User: The target is a DUF3221 domain-containing protein from Ignatzschineria.

Target sequence: MKKLMLIGSTLLLLAGCATGLEDGLGSYSGKGKVVSIVMNEEGNSEIDVETADKKHIPVIVSGEATVYPGQEVSIKRNSRGFGSVTAL

Starting antibody Fv, numbered sequentially along each chain: VH: QVQLQQSGPRLVRPSQTLSLTCAISGDSITRSSLFWSWIRQSPSRGLEWLGRTRYFGSWYNYYAVSVKSRITVNPDTSRNQFTLQLNSVTPEDTALYYCARSYSGIENDDYLDYWGQGTLVTVSS VL: QSALTQPASVSGSPGQSITISCTGTSSDVEDLDSVSWYQQHPDKAPKVLLYDVSKRASGVSSRFSGSKSGNTASLTISGLQAEDQADYHCSSVTDSGLFVFGGGTKLTVL

Advisor: All structures and effects on binding described here are computed predictions, not laboratory measurements.

User: What does VH S104V, in CDR-H3, do?

Advisor: Predicted affinity is higher. Serine lies against target F82, whereas valine rests against target R80. Its branched, nonpolar side chain may suit the hydrocarbon stretch of that arginine. This variant becomes the baseline.

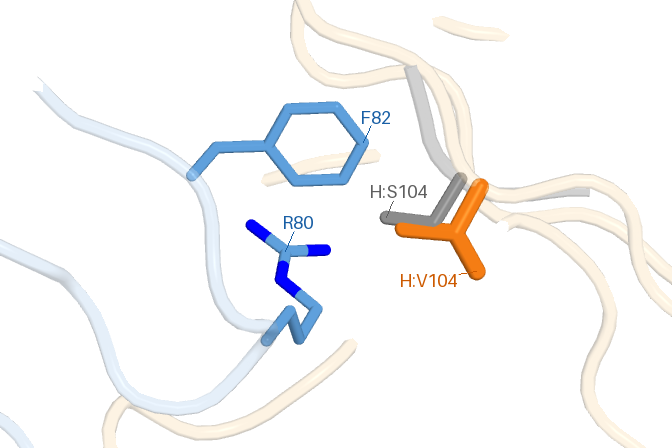
VH S104V with target R80 and F82, showing the old side chain in gray, the new in orange and target residues in blue. Only one of the repeated predictions is pictured each time, with dashes for its possible hydrogen bonds; some don't hold up in repeat predictions, and the text doesn't count them.

User: And VH R54A, in CDR-H2?

Advisor: It underperforms in silico. Arginine hydrogen-bonds to the backbone of target R80, while alanine makes no lasting contact. VH S33 also loses its bond to target E42, and VH F56 loses some packing. A new hydrogen bond from VH S32 to target N40 apparently cannot compensate, so arginine stays.

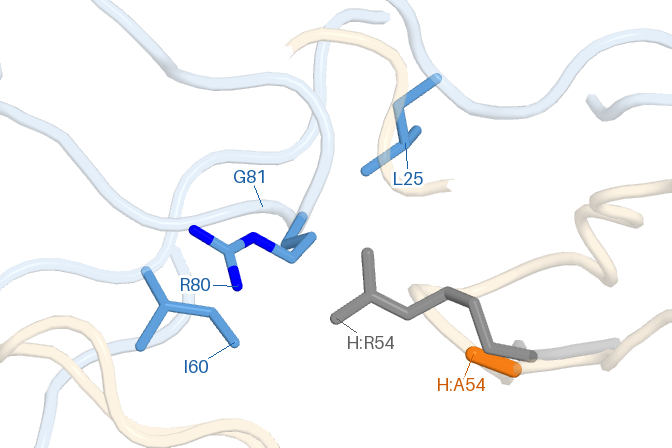
VH R54A with target L25, I60, R80 and G81.

User: What about VH F56Y, in the same loop?

Advisor: The variant is predicted to bind worse and is dropped. Phenylalanine sits against target L25, E46, P58, V59 and I60. Tyrosine retains only E46, P58 and I60 of these, and VH Y103 comes away from target E42. The added hydroxyl may be unwelcome on this largely nonpolar patch.

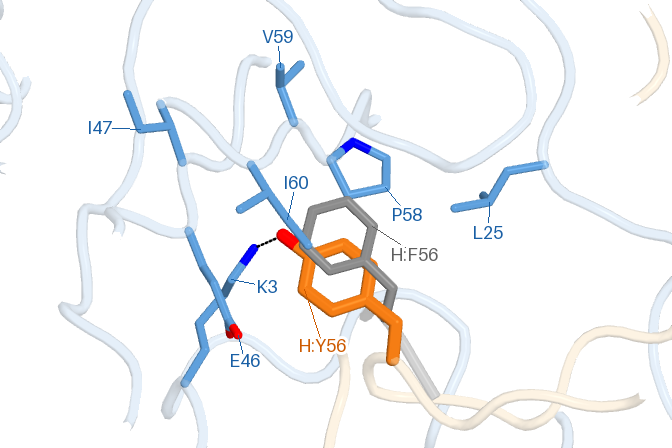
VH F56Y with target residues including L25, E46, P58, V59 and I60.

User: How does VH Y103R, in CDR-H3, fare?

Advisor: The predicted effect is strongly negative. Tyrosine's packing against target E42 gives way to a salt bridge, but VH S33 loses its hydrogen bond to that glutamate and VH V104 leaves target R80. Pairing the charges seems to be worth less than the arrangement the ring supports. The baseline keeps tyrosine.

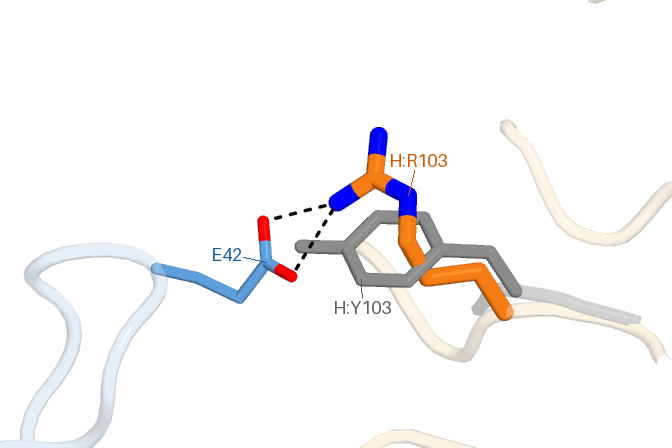
VH Y103R with target E42, the old binder superimposed on the new pose.

User: What happens with VH R31S, in CDR-H1?

Advisor: It is expected to be a much weaker binder and is set aside. Arginine forms salt bridges with target E41 and E42, which a short, neutral serine cannot do. The variant cannot be placed reliably on the target, so its contacts are unknown, but those bridges plausibly anchor the antibody.

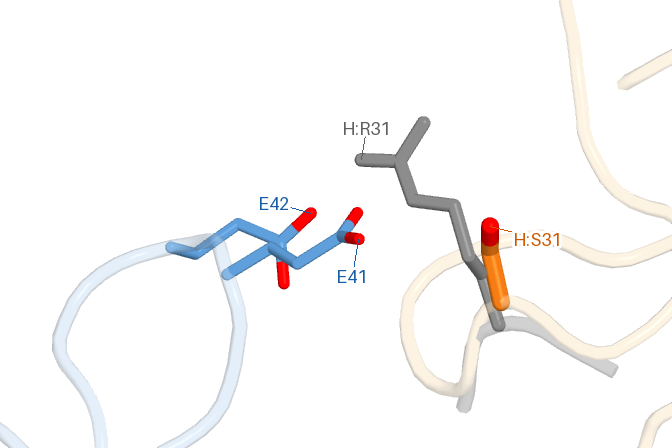
VH R31S with target E41 and E42, the variant superimposed on the earlier pose.

User: And VH Y60R, in CDR-H2?

Advisor: Predicted affinity is far lower. Tyrosine lies along target E22, G24 and L25, while arginine meets target P58 in a shifted pose. VL D33 gains a salt bridge to target R80, but the backbone bond between VH N61 and target G24 disappears, as does VH Y103's packing on target E42. The flat ring probably helps seat CDR-H2 against the target loop, and it stays.

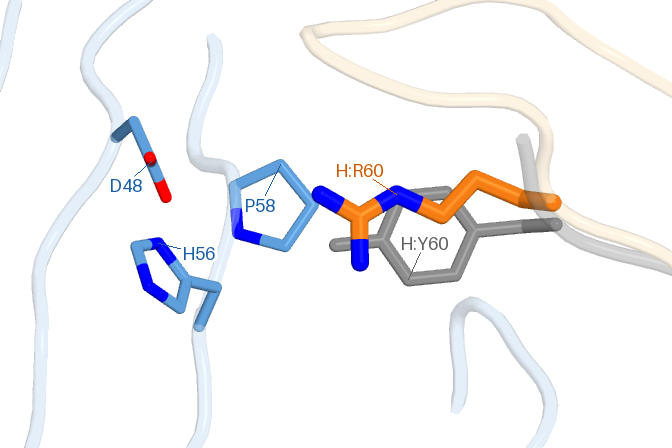
VH Y60R with target D48, H56 and P58, the old binder overlaid on the new pose.

User: What does VH D110Y do in CDR-H3?

Advisor: It underperforms badly in silico. Aspartate's salt bridge with target R80 is replaced by simple packing. The antibody shifts, and although VH R54 gains a salt bridge to target E46, both it and VH F35 lose hold of target R80. A compact negative charge appears important here, so the mutation is discarded.

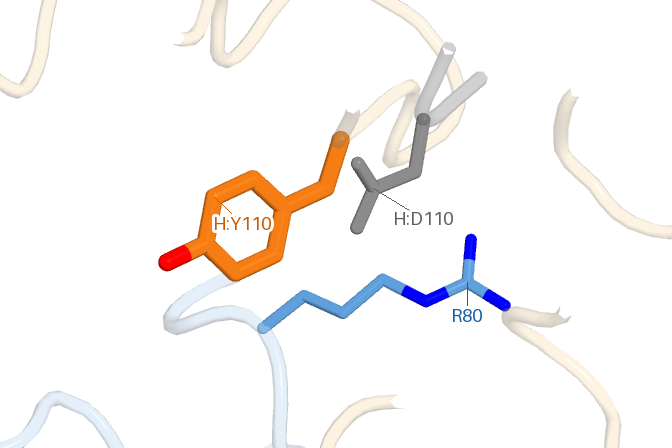
VH D110Y with target R80.

User: Back in CDR-H2, what about VH F56L?

Advisor: This variant is predicted to bind better. Leucine keeps phenylalanine's contacts with target E46, P58 and I60 and gives up target L25 and V59. Tyrosine has the same partners, so contacts alone do not explain the gain; a smaller nonpolar side chain may simply fit more comfortably. The mutation joins VH S104V in the baseline.

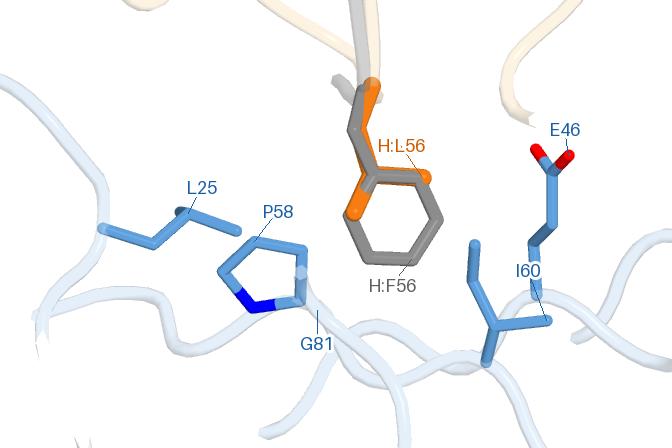
VH F56L with target L25, E46, P58, I60 and G81, the old binder overlaid on the new pose.

User: And next door, VH G57S?

Advisor: Predicted affinity is about the same. Glycine has no stable contact and serine only grazes target P58, probably too lightly to matter. Glycine remains.

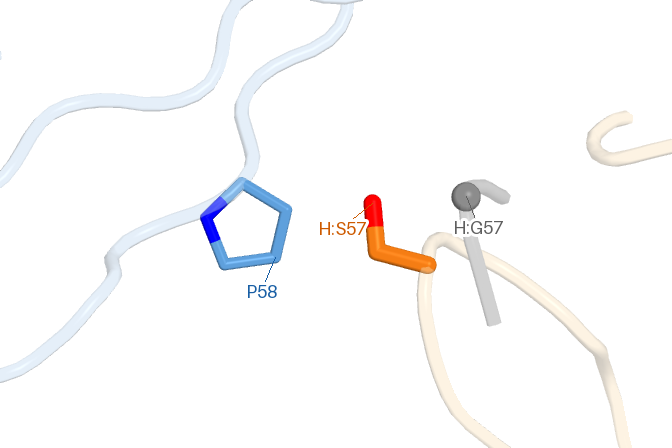
VH G57S with target P58.

User: How about VH G105P, in CDR-H3?

Advisor: The predicted effect is positive, and the baseline takes up the mutation. Glycine just brushes target F82, whereas proline presses against target E42 and its backbone hydrogen-bonds to target N44. The pose shifts: VH V104 leaves target R80 and VH I106 leaves target F82, but VH E107 now hydrogen-bonds to target N78, makes a backbone hydrogen bond with target R80 and rests on target F82. Proline's rigidity may favor this arrangement of the loop.

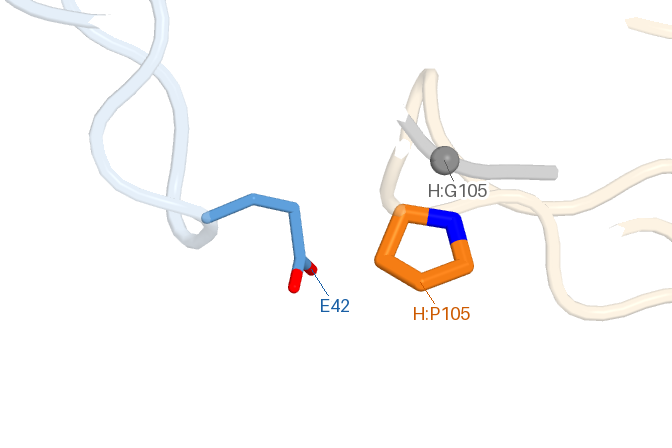
VH G105P with target E42, the old binder superimposed on the new pose.

User: What does VL F99L, in CDR-L3, do?

Advisor: It performs much like the baseline in silico and is not kept. The pose moves, but neither phenylalanine nor leucine engages the target consistently.

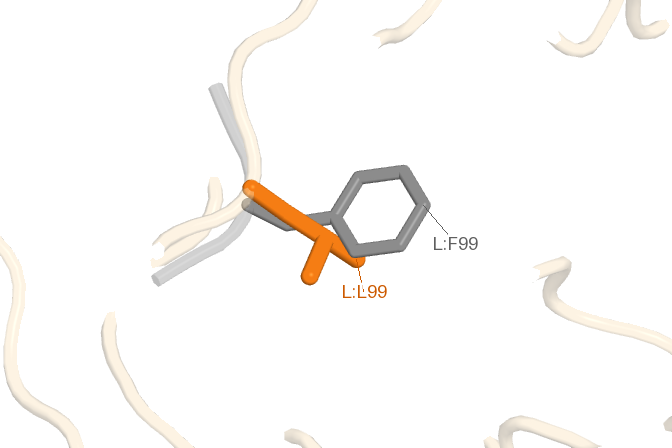
VL F99L, with no target residue near enough to draw.

User: And its neighbor, VL L98N?

Advisor: The predicted effect is neutral. Neither the nonpolar leucine nor the polar asparagine holds a target contact, which likely explains the indifference. Leucine stays.

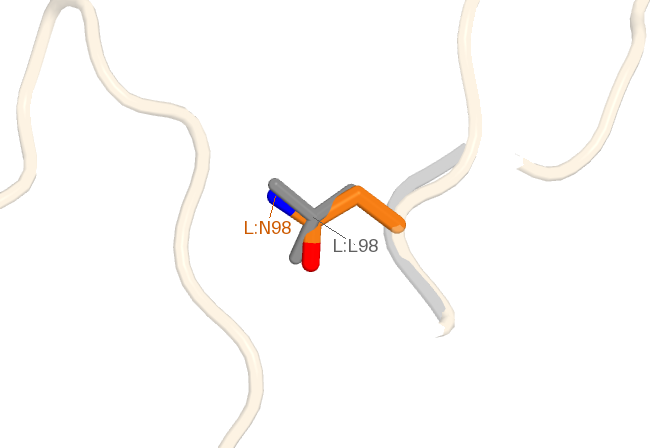
VL L98N, with no target residue in range.

User: What about VL D28V, in CDR-L1?

Advisor: It is expected to bind about as well as the baseline, which stands. An acidic side chain becomes nonpolar, but neither has a lasting partner on the target.

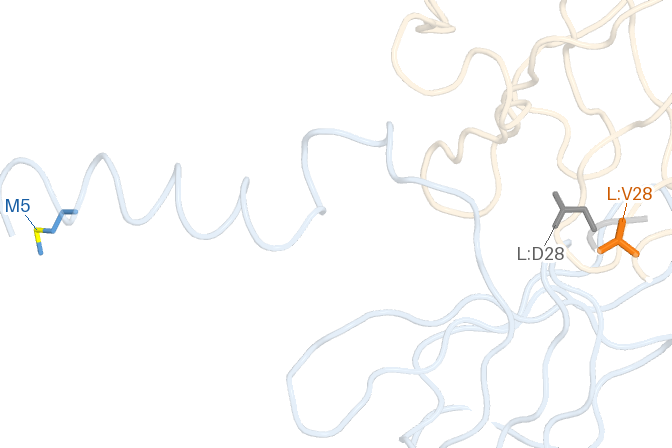
VL D28V with target M5.

User: And VL E30Q, in that same loop?

Advisor: Predicted affinity is essentially unchanged. Neither glutamate nor glutamine makes a persistent target contact, so this charge seems unimportant to the interface. The mutation is left out.

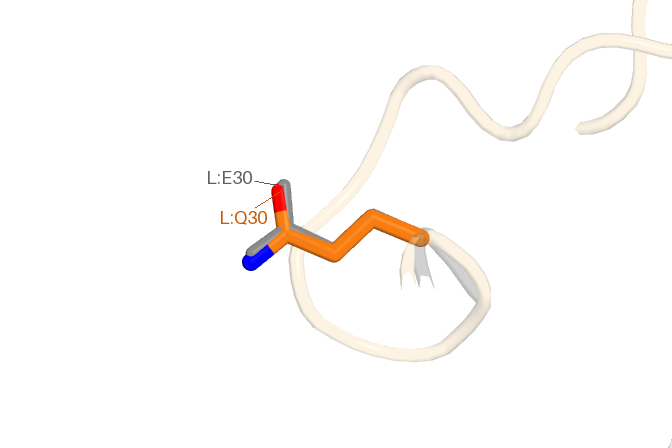
VL E30Q, the old binder overlaid on the new pose, with no target residue nearby.

User: How does VH R54F, in CDR-H2, fare?

Advisor: It is predicted to bind far worse and is not adopted. Arginine's hydrogen bond to the backbone of target R80 gives way to a glancing contact with target S79. In the altered pose, VH W59 picks up target L21 and E22, but VH R31 loses target E41 and VH S33 loses target E42. Together with alanine, this suggests the position needs a long hydrogen-bond donor, which bulk alone cannot replace.

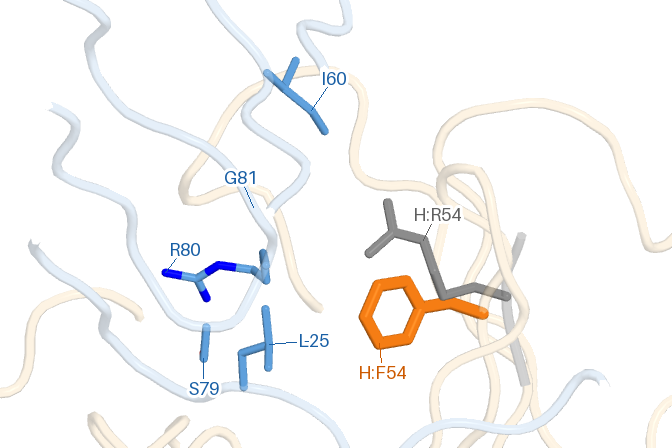
VH R54F with target L25, I60, S79, R80 and G81.

User: Which design is best overall?

Advisor: The one carrying VH F56L, S104V and G105P. Its predicted affinity is far higher than the starting antibody's, and its interface is modelled with confidence.

Final sequence: VH: QVQLQQSGPRLVRPSQTLSLTCAISGDSITRSSLFWSWIRQSPSRGLEWLGRTRYLGSWYNYYAVSVKSRITVNPDTSRNQFTLQLNSVTPEDTALYYCARSYVPIENDDYLDYWGQGTLVTVSS VL: QSALTQPASVSGSPGQSITISCTGTSSDVEDLDSVSWYQQHPDKAPKVLLYDVSKRASGVSSRFSGSKSGNTASLTISGLQAEDQADYHCSSVTDSGLFVFGGGTKLTVL

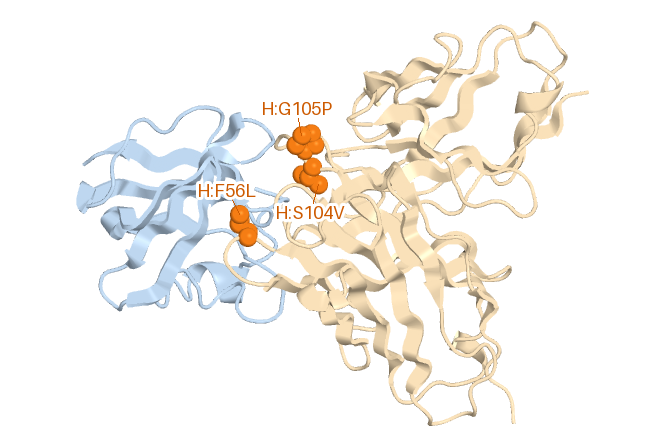
The whole final complex, with the target pale blue, the binder pale orange and the mutated side chains as orange spheres.

User: What does this target want from a binder?

Advisor: The predictions favor complementing two charged sites. Target E41 and E42 pair with a positive VH R31, while VH S33 and Y103 add hydrogen bonds and packing at target E42. Target R80 takes a negative VH D110, an aromatic VH F35 and a hydrogen bond to its backbone from VH R54.

Around these, they favor an aromatic VH Y60 against target G24 and L25, a modest nonpolar VH L56 against target P58 and I60, and a nonpolar VH V104, finally resting on target F82, beside a rigid VH P105. VL D95 and G97 contribute backbone hydrogen bonds with target S79, while the VL mutations away from the contacts make little predicted difference.

The predictions argue against removing the arginines at VH 31 and 54 or the acid at VH 110, placing tyrosine at VH 56, or trading the tyrosines at VH 60 and 103 for arginine, even when a new salt bridge results.